# Nanobody variants against a Bacillales rRNA methyltransferase

## The starting design and its pose

The starting design is a 123-residue nanobody (VHH) that sits against a largely helical surface of an rRNA methyltransferase from Bacillales. All structures and binding outcomes here are computational predictions, and none has been measured in an experiment.

Target sequence: MWIKGNGRLISITDESRVKFRTNISKSILDQLNKLAIENNTHVNYLIESGLVAVLSEGFISYNKELRPKDRVQYKTTYDKDLLENVKQFAKQHGLFINDVIEYSVKHINLENIKNSAYRNRVE

Starting design: QVQLQESGGGLVQPGGSLRLSCAASGFTFSSNWMNWVRQAPGEGREWVSSIRGSDGSTYYADSVKGRFTIARDNVKNTLYLLMDSLKSDDTAVYYCARSFMQPRDLHETAFSWGQGTQVTVSS

Structure prediction before any mutation:
Amino acid sequence: MWIKGNGRLISITDESRVKFRTNISKSILDQLNKLAIENNTHVNYLIESGLVAVLSEGFISYNKELRPKDRVQYKTTYDKDLLENVKQFAKQHGLFINDVIEYSVKHINLENIKNSAYRNRVE
Amino acid sequence: QVQLQESGGGLVQPGGSLRLSCAASGFTFSSNWMNWVRQAPGEGREWVSSIRGSDGSTYYADSVKGRFTIARDNVKNTLYLLMDSLKSDDTAVYYCARSFMQPRDLHETAFSWGQGTQVTVSS
Repeated sequence: MWIKGNGRLISITDESRVKFRTNISKSILDQLNKLAIENNTHVNYLIESGLVAVLSEGFISYNKELRPKDRVQYKTTYDKDLLENVKQFAKQHGLFINDVIEYSVKHINLENIKNSAYRNRVE
Repeated sequence: QVQLQESGGGLVQPGGSLRLSCAASGFTFSSNWMNWVRQAPGEGREWVSSIRGSDGSTYYADSVKGRFTIARDNVKNTLYLLMDSLKSDDTAVYYCARSFMQPRDLHETAFSWGQGTQVTVSS
């Protein structure tokens, strides 16, 4: 259900989310956990915000030789359509999905997170 | 580059019908969320309808439910909004928008917007 609030959509999360497991730098996950606490949100929503920003730019400058060596297993849910777009983007750039996820962290738009109604829902 | 071009707007009497079209290029049309958003003079943007890329599920604002139909032609890469039983309150510029995931906020920077088409419902 969609409701308008101050020029914003407020959605009830029952769209198709998919579980996805990958390996993400532990240092980056620690950073994301801190951000999630500070902004009263969840790590997967932060990752999605960063991914959306990267896909919108359509550009990634990634050095494969500097891939993190501290990657650990991380499983969470993502919007199914977003994840498919990330897979296509990674393939087009010769990258793994976790490369794009890790790159996206510096592109997270915290102002959108602070103003988004979805951080105030059970997701 | 993502390009979205709306057409089909015009002047119509109350109770009339219009079909809006949005020609899309520069992205994988069938795997993205497509959205209609409208803006009346002097007002903020109002979400109208969305169609999900992965399974074609459709969503409508309460104000248009039962009167408007969103549709998509993945062969022609064209989004449609079929508007019936038009009211003066439907007068607005109608924008086509692409999003990578279920829209949660109209201020989200990941939306790609068309230029808009004017719909005027007036006797």

Residues are numbered sequentially along each chain, not by an antibody scheme. The binder's CDR3 loop supplies much of the interface. Its Phe100 rests on target Leu55, Ser56 and Asn85, while Met101 lies against target Glu48, Asp79 and Leu82. Further along the loop, Arg104 meets target Tyr45, and Ala110 meets target Val52. Binder Trp33 in CDR1 and Arg52 and Ser54 in CDR2 gather around target Asp81, and framework residues Trp47 and Tyr59 lie against target Trp2.

## CDR2 and the aromatic contacts

Trial 1 makes G53Y in CDR2 and ranks worse than the starting design, which remains the baseline, the best design so far. Gly53 only grazes target Asp81, and with tyrosine the binder has no reliable pose. The site may lack room for a ring, or the loop may need the backbone freedom of glycine.

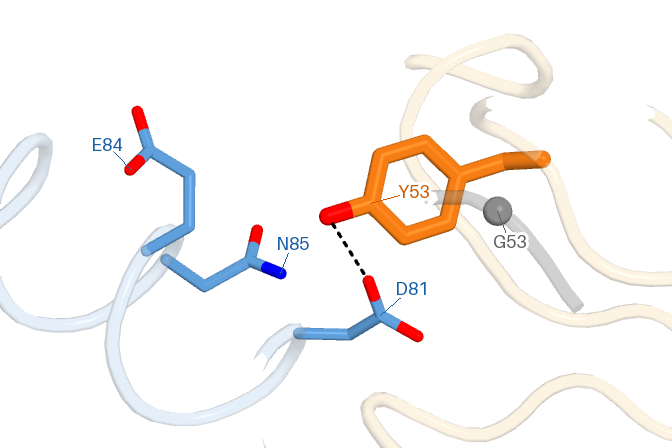
G53Y beside target Asp81, Glu84 and Asn85, with the old side chain in gray, the new one in orange and target residues in blue. In every panel, a dashed line is a polar contact in that particular model; a bond that most other predictions lack is treated as absent in the text.

In trial 2, the CDR3 mutation F100Y is predicted to be tolerated, ranking about level with the baseline, and is not adopted. Tyrosine keeps the packing against target Leu55 and Asn85 and the main-chain hydrogen bond with Leu82. In a shifted pose, it gives up target Ser56 and hydrogen bonds to the backbone of Leu55. The shared ring probably preserves what matters, with no net benefit from the hydroxyl.

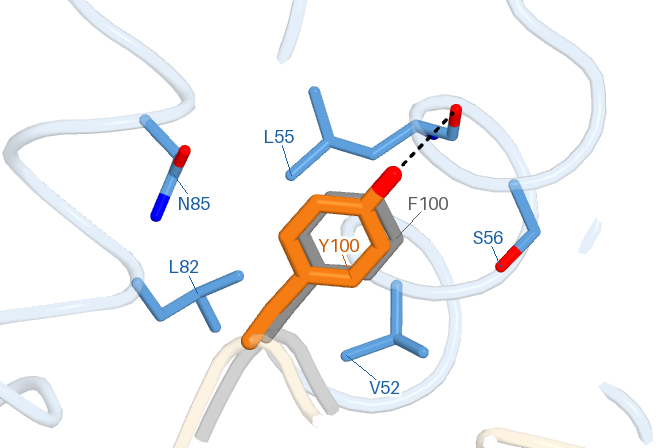
F100Y among target Val52, Leu55, Ser56, Leu82 and Asn85.

Trial 3 combines Y59S in the framework with F100N, and the result is a predicted loss. Small polar residues replace the ring on target Trp2 and the ring on target Leu55, Ser56 and Asn85, and the complex can no longer be modelled with confidence. Reduced hydrophobic burial is a likely cause, though the two mutations cannot be separated.

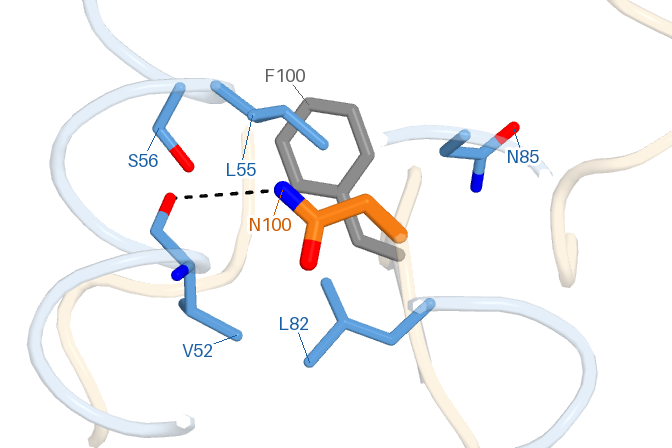
F100N with target Val52, Leu55, Ser56, Leu82 and Asn85.

## CDR3 along the Tyr45–Val52 helix

Trial 4 introduces R104W and A110W in CDR3, a pair predicted to be severely damaging. In the baseline, Arg104 lies on target Tyr45, close to the like charge of Arg17, and Ala110 touches target Val52. Removing that charge might relieve repulsion, but the variant finds no dependable pose. One or both indole rings may be too bulky to fit.

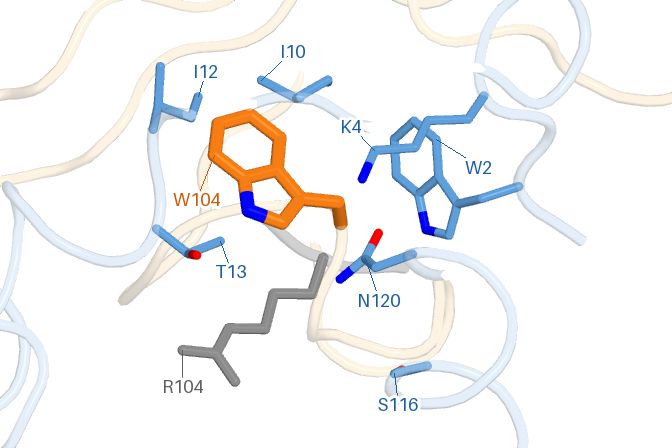
R104W shown with target residues including Trp2, Ile10, Ile12 and Ser116.

Trial 5 pairs N32L in CDR1 with A110L and ranks better, so both enter the baseline. Leu32, like the asparagine before it, only brushes target Asn85. Leu110 loses alanine's contact with target Val52 and has no consistent partner on the target.

The new interactions appear elsewhere. Binder Phe100 gains a backbone hydrogen bond to target Asn85, and binder Arg104 forms a salt bridge with target Glu48 and a hydrogen bond to the backbone of Tyr45. One or both leucines may therefore act indirectly, by changing how the loops sit.

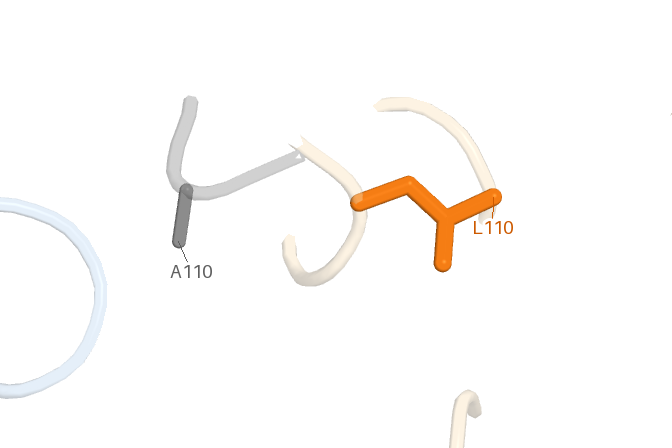
A110L, with the old binder laid onto the new pose and no target residue near enough to be drawn.

In trial 6, Q102F and R104V together bring a large predicted loss. Baseline Gln102 touches target Ile12, hydrogen bonds to Ser16 and makes a backbone hydrogen bond to Asp79, while Arg104 engages target Tyr45 and Glu48. The variant has no trustworthy pose to compare. Valine cannot form the salt bridge, which may contribute, but the phenylalanine could also fit poorly.

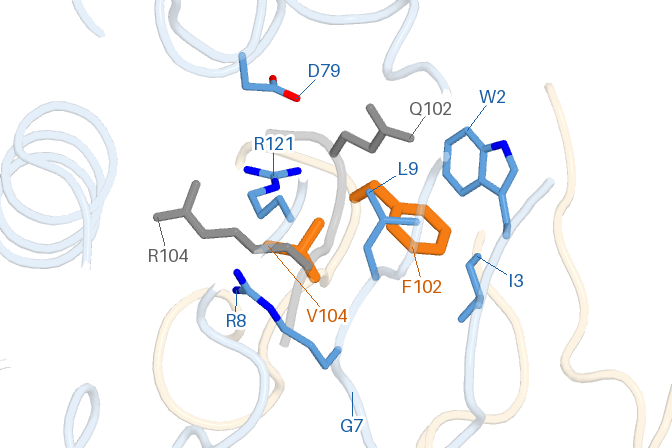
R104V and Q102F with target residues including Trp2, Arg8, Leu9 and Asp79.

Trial 7 tests M101I and H107D, both in CDR3, and ranks worse. Met101 reaches target Glu48, Val52, Asp79 and Leu82, whereas isoleucine keeps only Val52 and Asp79. Position 107 retains its backbone hydrogen bond to target Asn112, but the two hydrogen bonds gained in trial 5 disappear. A shorter, branched residue probably fills the methionine site less well, although a cost from aspartate's charge cannot be excluded.

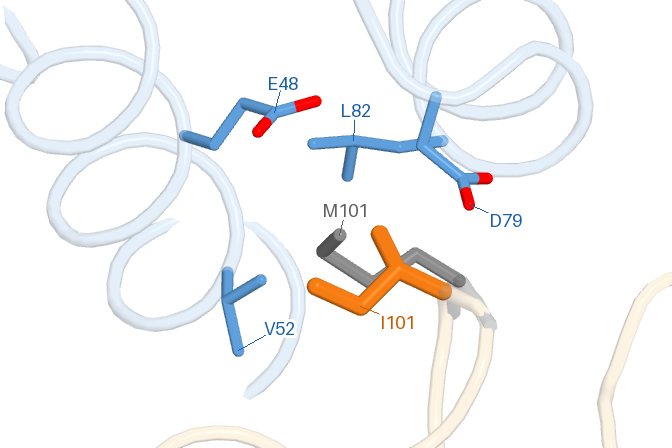
M101I among target Glu48, Val52, Asp79 and Leu82.

## The surface from Asp79 to Asn85

F100I, the only mutation in trial 8, is predicted to be highly damaging. Isoleucine touches target Leu55, Leu82 and Asn85, but lacks phenylalanine's contact with Ser56 and its backbone hydrogen bonds to Leu82 and Asn85. The pose moves, costing binder Trp33 its packing and Ser54 its hydrogen bond at target Asp81, and parting binder Met101 from target Glu48. Since tyrosine is tolerated here, the site appears to need a flat aromatic ring, with hydrophobicity alone being insufficient.

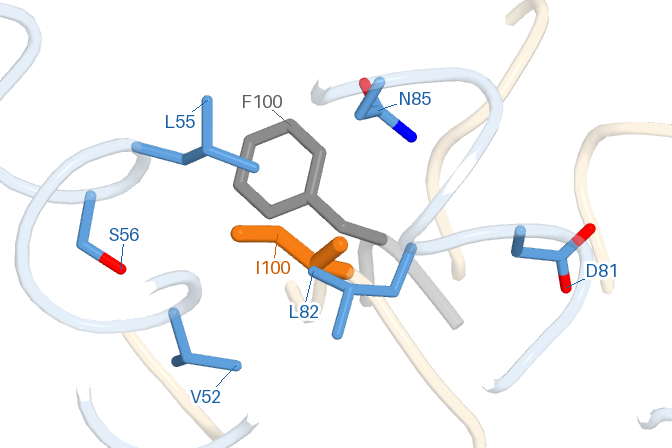
F100I with target Val52, Leu55, Ser56, Asp81, Leu82 and Asn85.

Trial 9 combines S54K in CDR2 with Q102I in CDR3 for a predicted gain, and both are carried forward. Lys54 loses serine's hydrogen bond to target Asp81 and scarcely reaches that residue. Ile102 gives up the hydrogen bond to target Ser16, extends its packing from Ile12 to Leu9 and Thr13, and keeps the backbone bond to Asp79.

The binder also repositions. Its Tyr59 meets target Ile12, while its Arg52 and Lys65 approach the like charges of target Lys80 and Arg8. Binder Trp33 and Met101 stop packing against target Asp81 and Glu48, respectively, and Arg104 loses its hydrogen bond to target Tyr45. Added nonpolar contact with the target's N-terminal loop may outweigh these costs, but neither mutation can be credited alone.

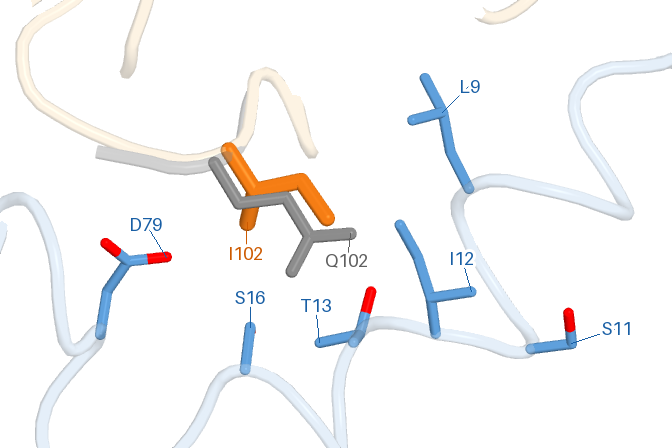
Q102I beside target Leu9, Ser11, Ile12, Thr13, Ser16 and Asp79.

Trial 10 makes S31N in CDR1, which is predicted to be neutral and leaves the baseline unchanged. Serine and asparagine both form a backbone hydrogen bond to target Asn85, an interaction that presumably depends little on the side chain.

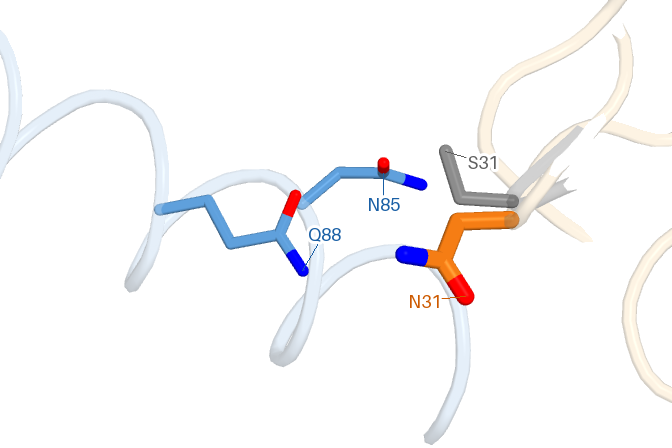
S31N next to target Asn85 and Gln88.

## CDR3 around Val52 and the target's C-terminal helix

In trial 11, F111V near the end of CDR3 is predicted to be advantageous and joins the baseline. Phenylalanine lies against target Val52 and Ser56, while valine touches only Ser56. Binder Lys65 is no longer close to target Arg8, but binder Trp47 and Ile102 lose their respective contacts with target Ile3 and Leu9. The contacts do not clearly explain the gain. A smaller residue may let the loop settle more easily, and reduced repulsion may help.

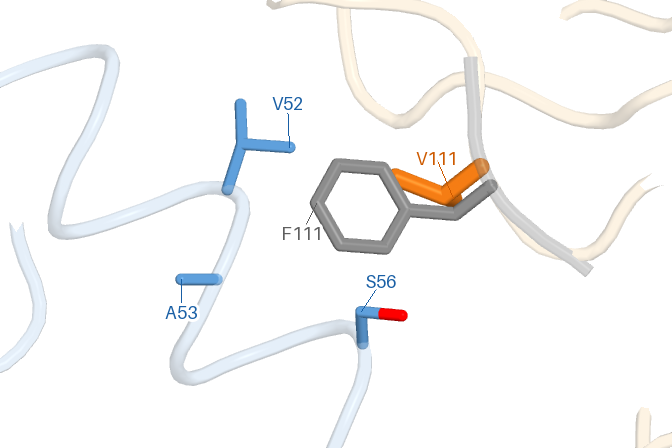
F111V beside target Val52, Ala53 and Ser56.

Trial 12 introduces M101A and ranks worse. Methionine spans target Val52, Asp79 and Leu82, of which alanine reaches only Asp79. Binder Arg104 switches its salt bridge from target Glu48 to Asp79, and binder Arg52 is no longer near target Lys80. Together with the isoleucine variant, this suggests that position 101 benefits from a long, flexible nonpolar side chain that reaches both helices.

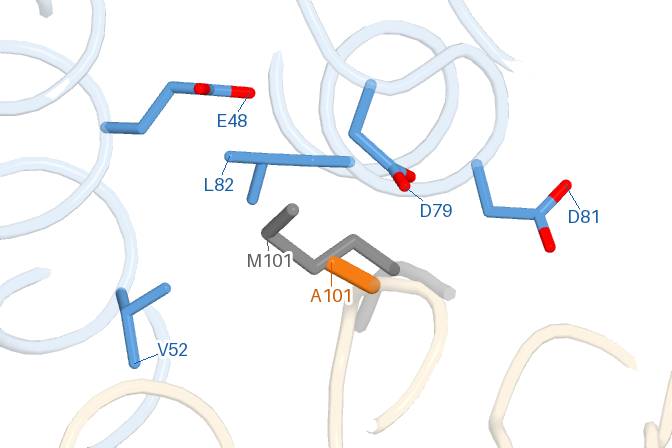
M101A among target Glu48, Val52, Asp79, Asp81 and Leu82.

Trial 13 places L106F and E108W in CDR3 and ranks far worse. Residue 106 leaves target Trp2 for Tyr45 and Ser116. Glu108 lies against target Asn112, Ile113 and Ser116 and hydrogen bonds to the last, whereas tryptophan contacts Glu48, Ser49, Ile113 and Ser116 without that bond. In the altered pose, binder Phe100 loses target Ser56 and its hydrogen bond to Asn85, and Met101 loses target Val52. The larger rings seem to make their contacts at the expense of these central ones.

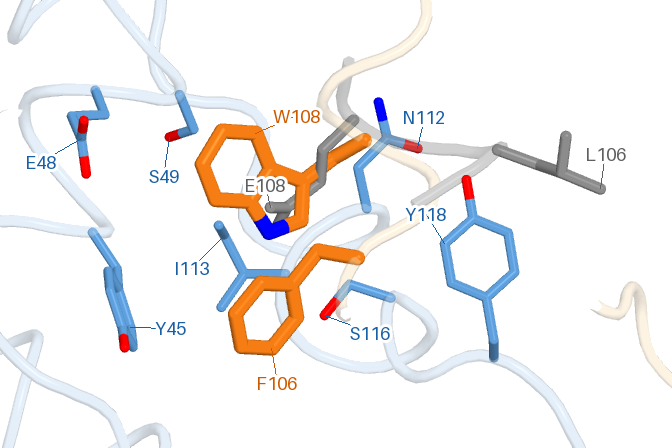
E108W and L106F with target residues including Tyr45, Glu48, Ser49, Ile113 and Ser116.

For R104V with E108H, in trial 14, the prediction is a loss. Arg104 contacts target Ile12 and Tyr45 and pairs with Glu48, but as the binder shifts, valine meets target Tyr118 instead. His108 trades glutamate's interactions with target Ser116 for contact with Tyr118 and hydrogen bonds to the backbones of Asn112 and Ile113. These apparently fail to compensate. The missing salt bridge is a plausible cause, though it is not isolated.

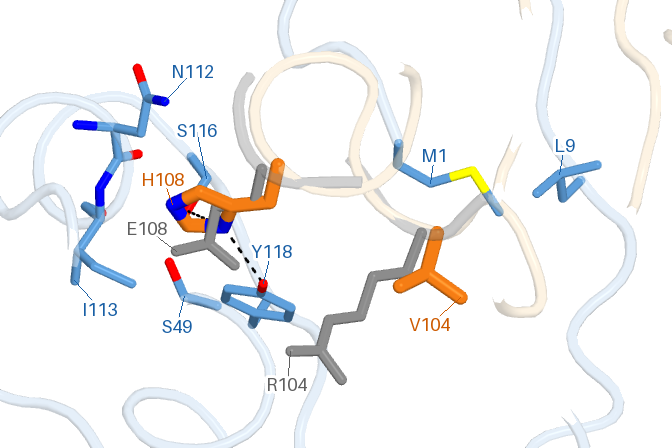
E108H and R104V with target residues including Asn112, Ile113, Ser116 and Tyr118.

Trial 15 combines I102L and V111L, which together are predicted to be damaging. Leu102 keeps the backbone hydrogen bond to target Asp79 and adds contact with Ser16, and Leu111 reaches target Val52 as well as Ser56. The pose changes, and binder Arg104 regains its bond to the backbone of target Tyr45. These added contacts do not account for the loss. Both leucine and phenylalanine at position 111 reach Val52 in designs that rank below their valine counterparts, which hints at crowding, but I102L may also contribute.

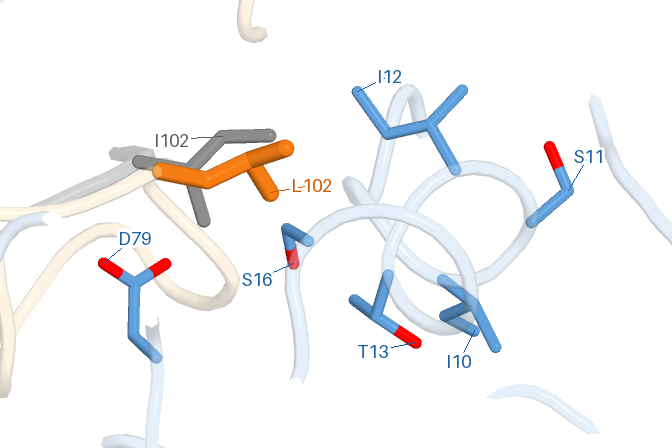
I102L beside target Ile10, Ser11, Ile12, Thr13, Ser16 and Asp79.

## The whole interface

The best design is that of trial 11, which carries N32L, S54K, Q102I, A110L and F111V. It ranks far better than the start, and its interface is predicted with confidence.

Final design: QVQLQESGGGLVQPGGSLRLSCAASGFTFSSLWMNWVRQAPGEGREWVSSIRGKDGSTYYADSVKGRFTIARDNVKNTLYLLMDSLKSDDTAVYYCARSFMIPRDLHETLVSWGQGTQVTVSS

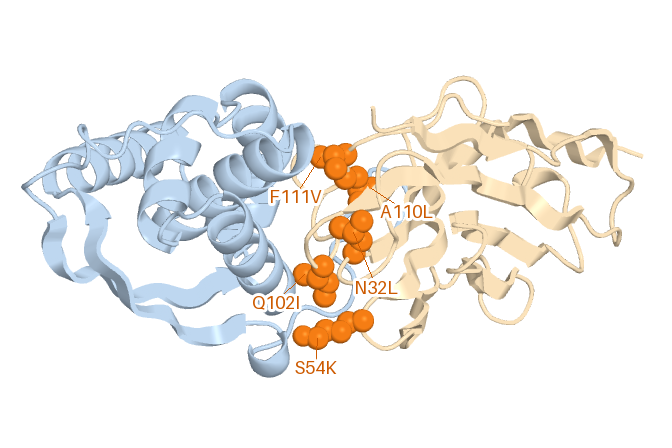
The final complex, with the target in pale blue, the binder in pale orange and side chains that differ from the start as orange spheres.

The predictions favor a binder anchored by CDR3. The clearest preferences, each supported by single mutations, are an aromatic ring at position 100 against target Leu55 and Asn85, a long nonpolar methionine at 101 across target Val52, Asp79 and Leu82, and a compact valine at 111 beside target Ser56.

Paired mutations give less direct support to Arg104 opposite target Glu48 and Tyr45, Leu106 on target Trp2, and Glu108 at target Ser116. The same caution applies to Ile102 with Lys54, and to the leucines at 32 and 110. Outside CDR3, the modelled binder holds target Asp81 with Trp33 and Arg52, and covers the target's N-terminal loop with the aromatic Trp47 and Tyr59.

The predictions disfavor removing the ring at binder position 100, shortening 101 and replacing Gly53 with tyrosine. Every combination tried that replaces Arg104, or brings aromatic bulk to 102, 106, 108 or 110, also ranks worse. Extra contacts alone do not secure a predicted gain, and the favored designs preserve the seating of Phe100 and Met101 and the backbone hydrogen bonds to target Asp79, Leu82 and Asn85.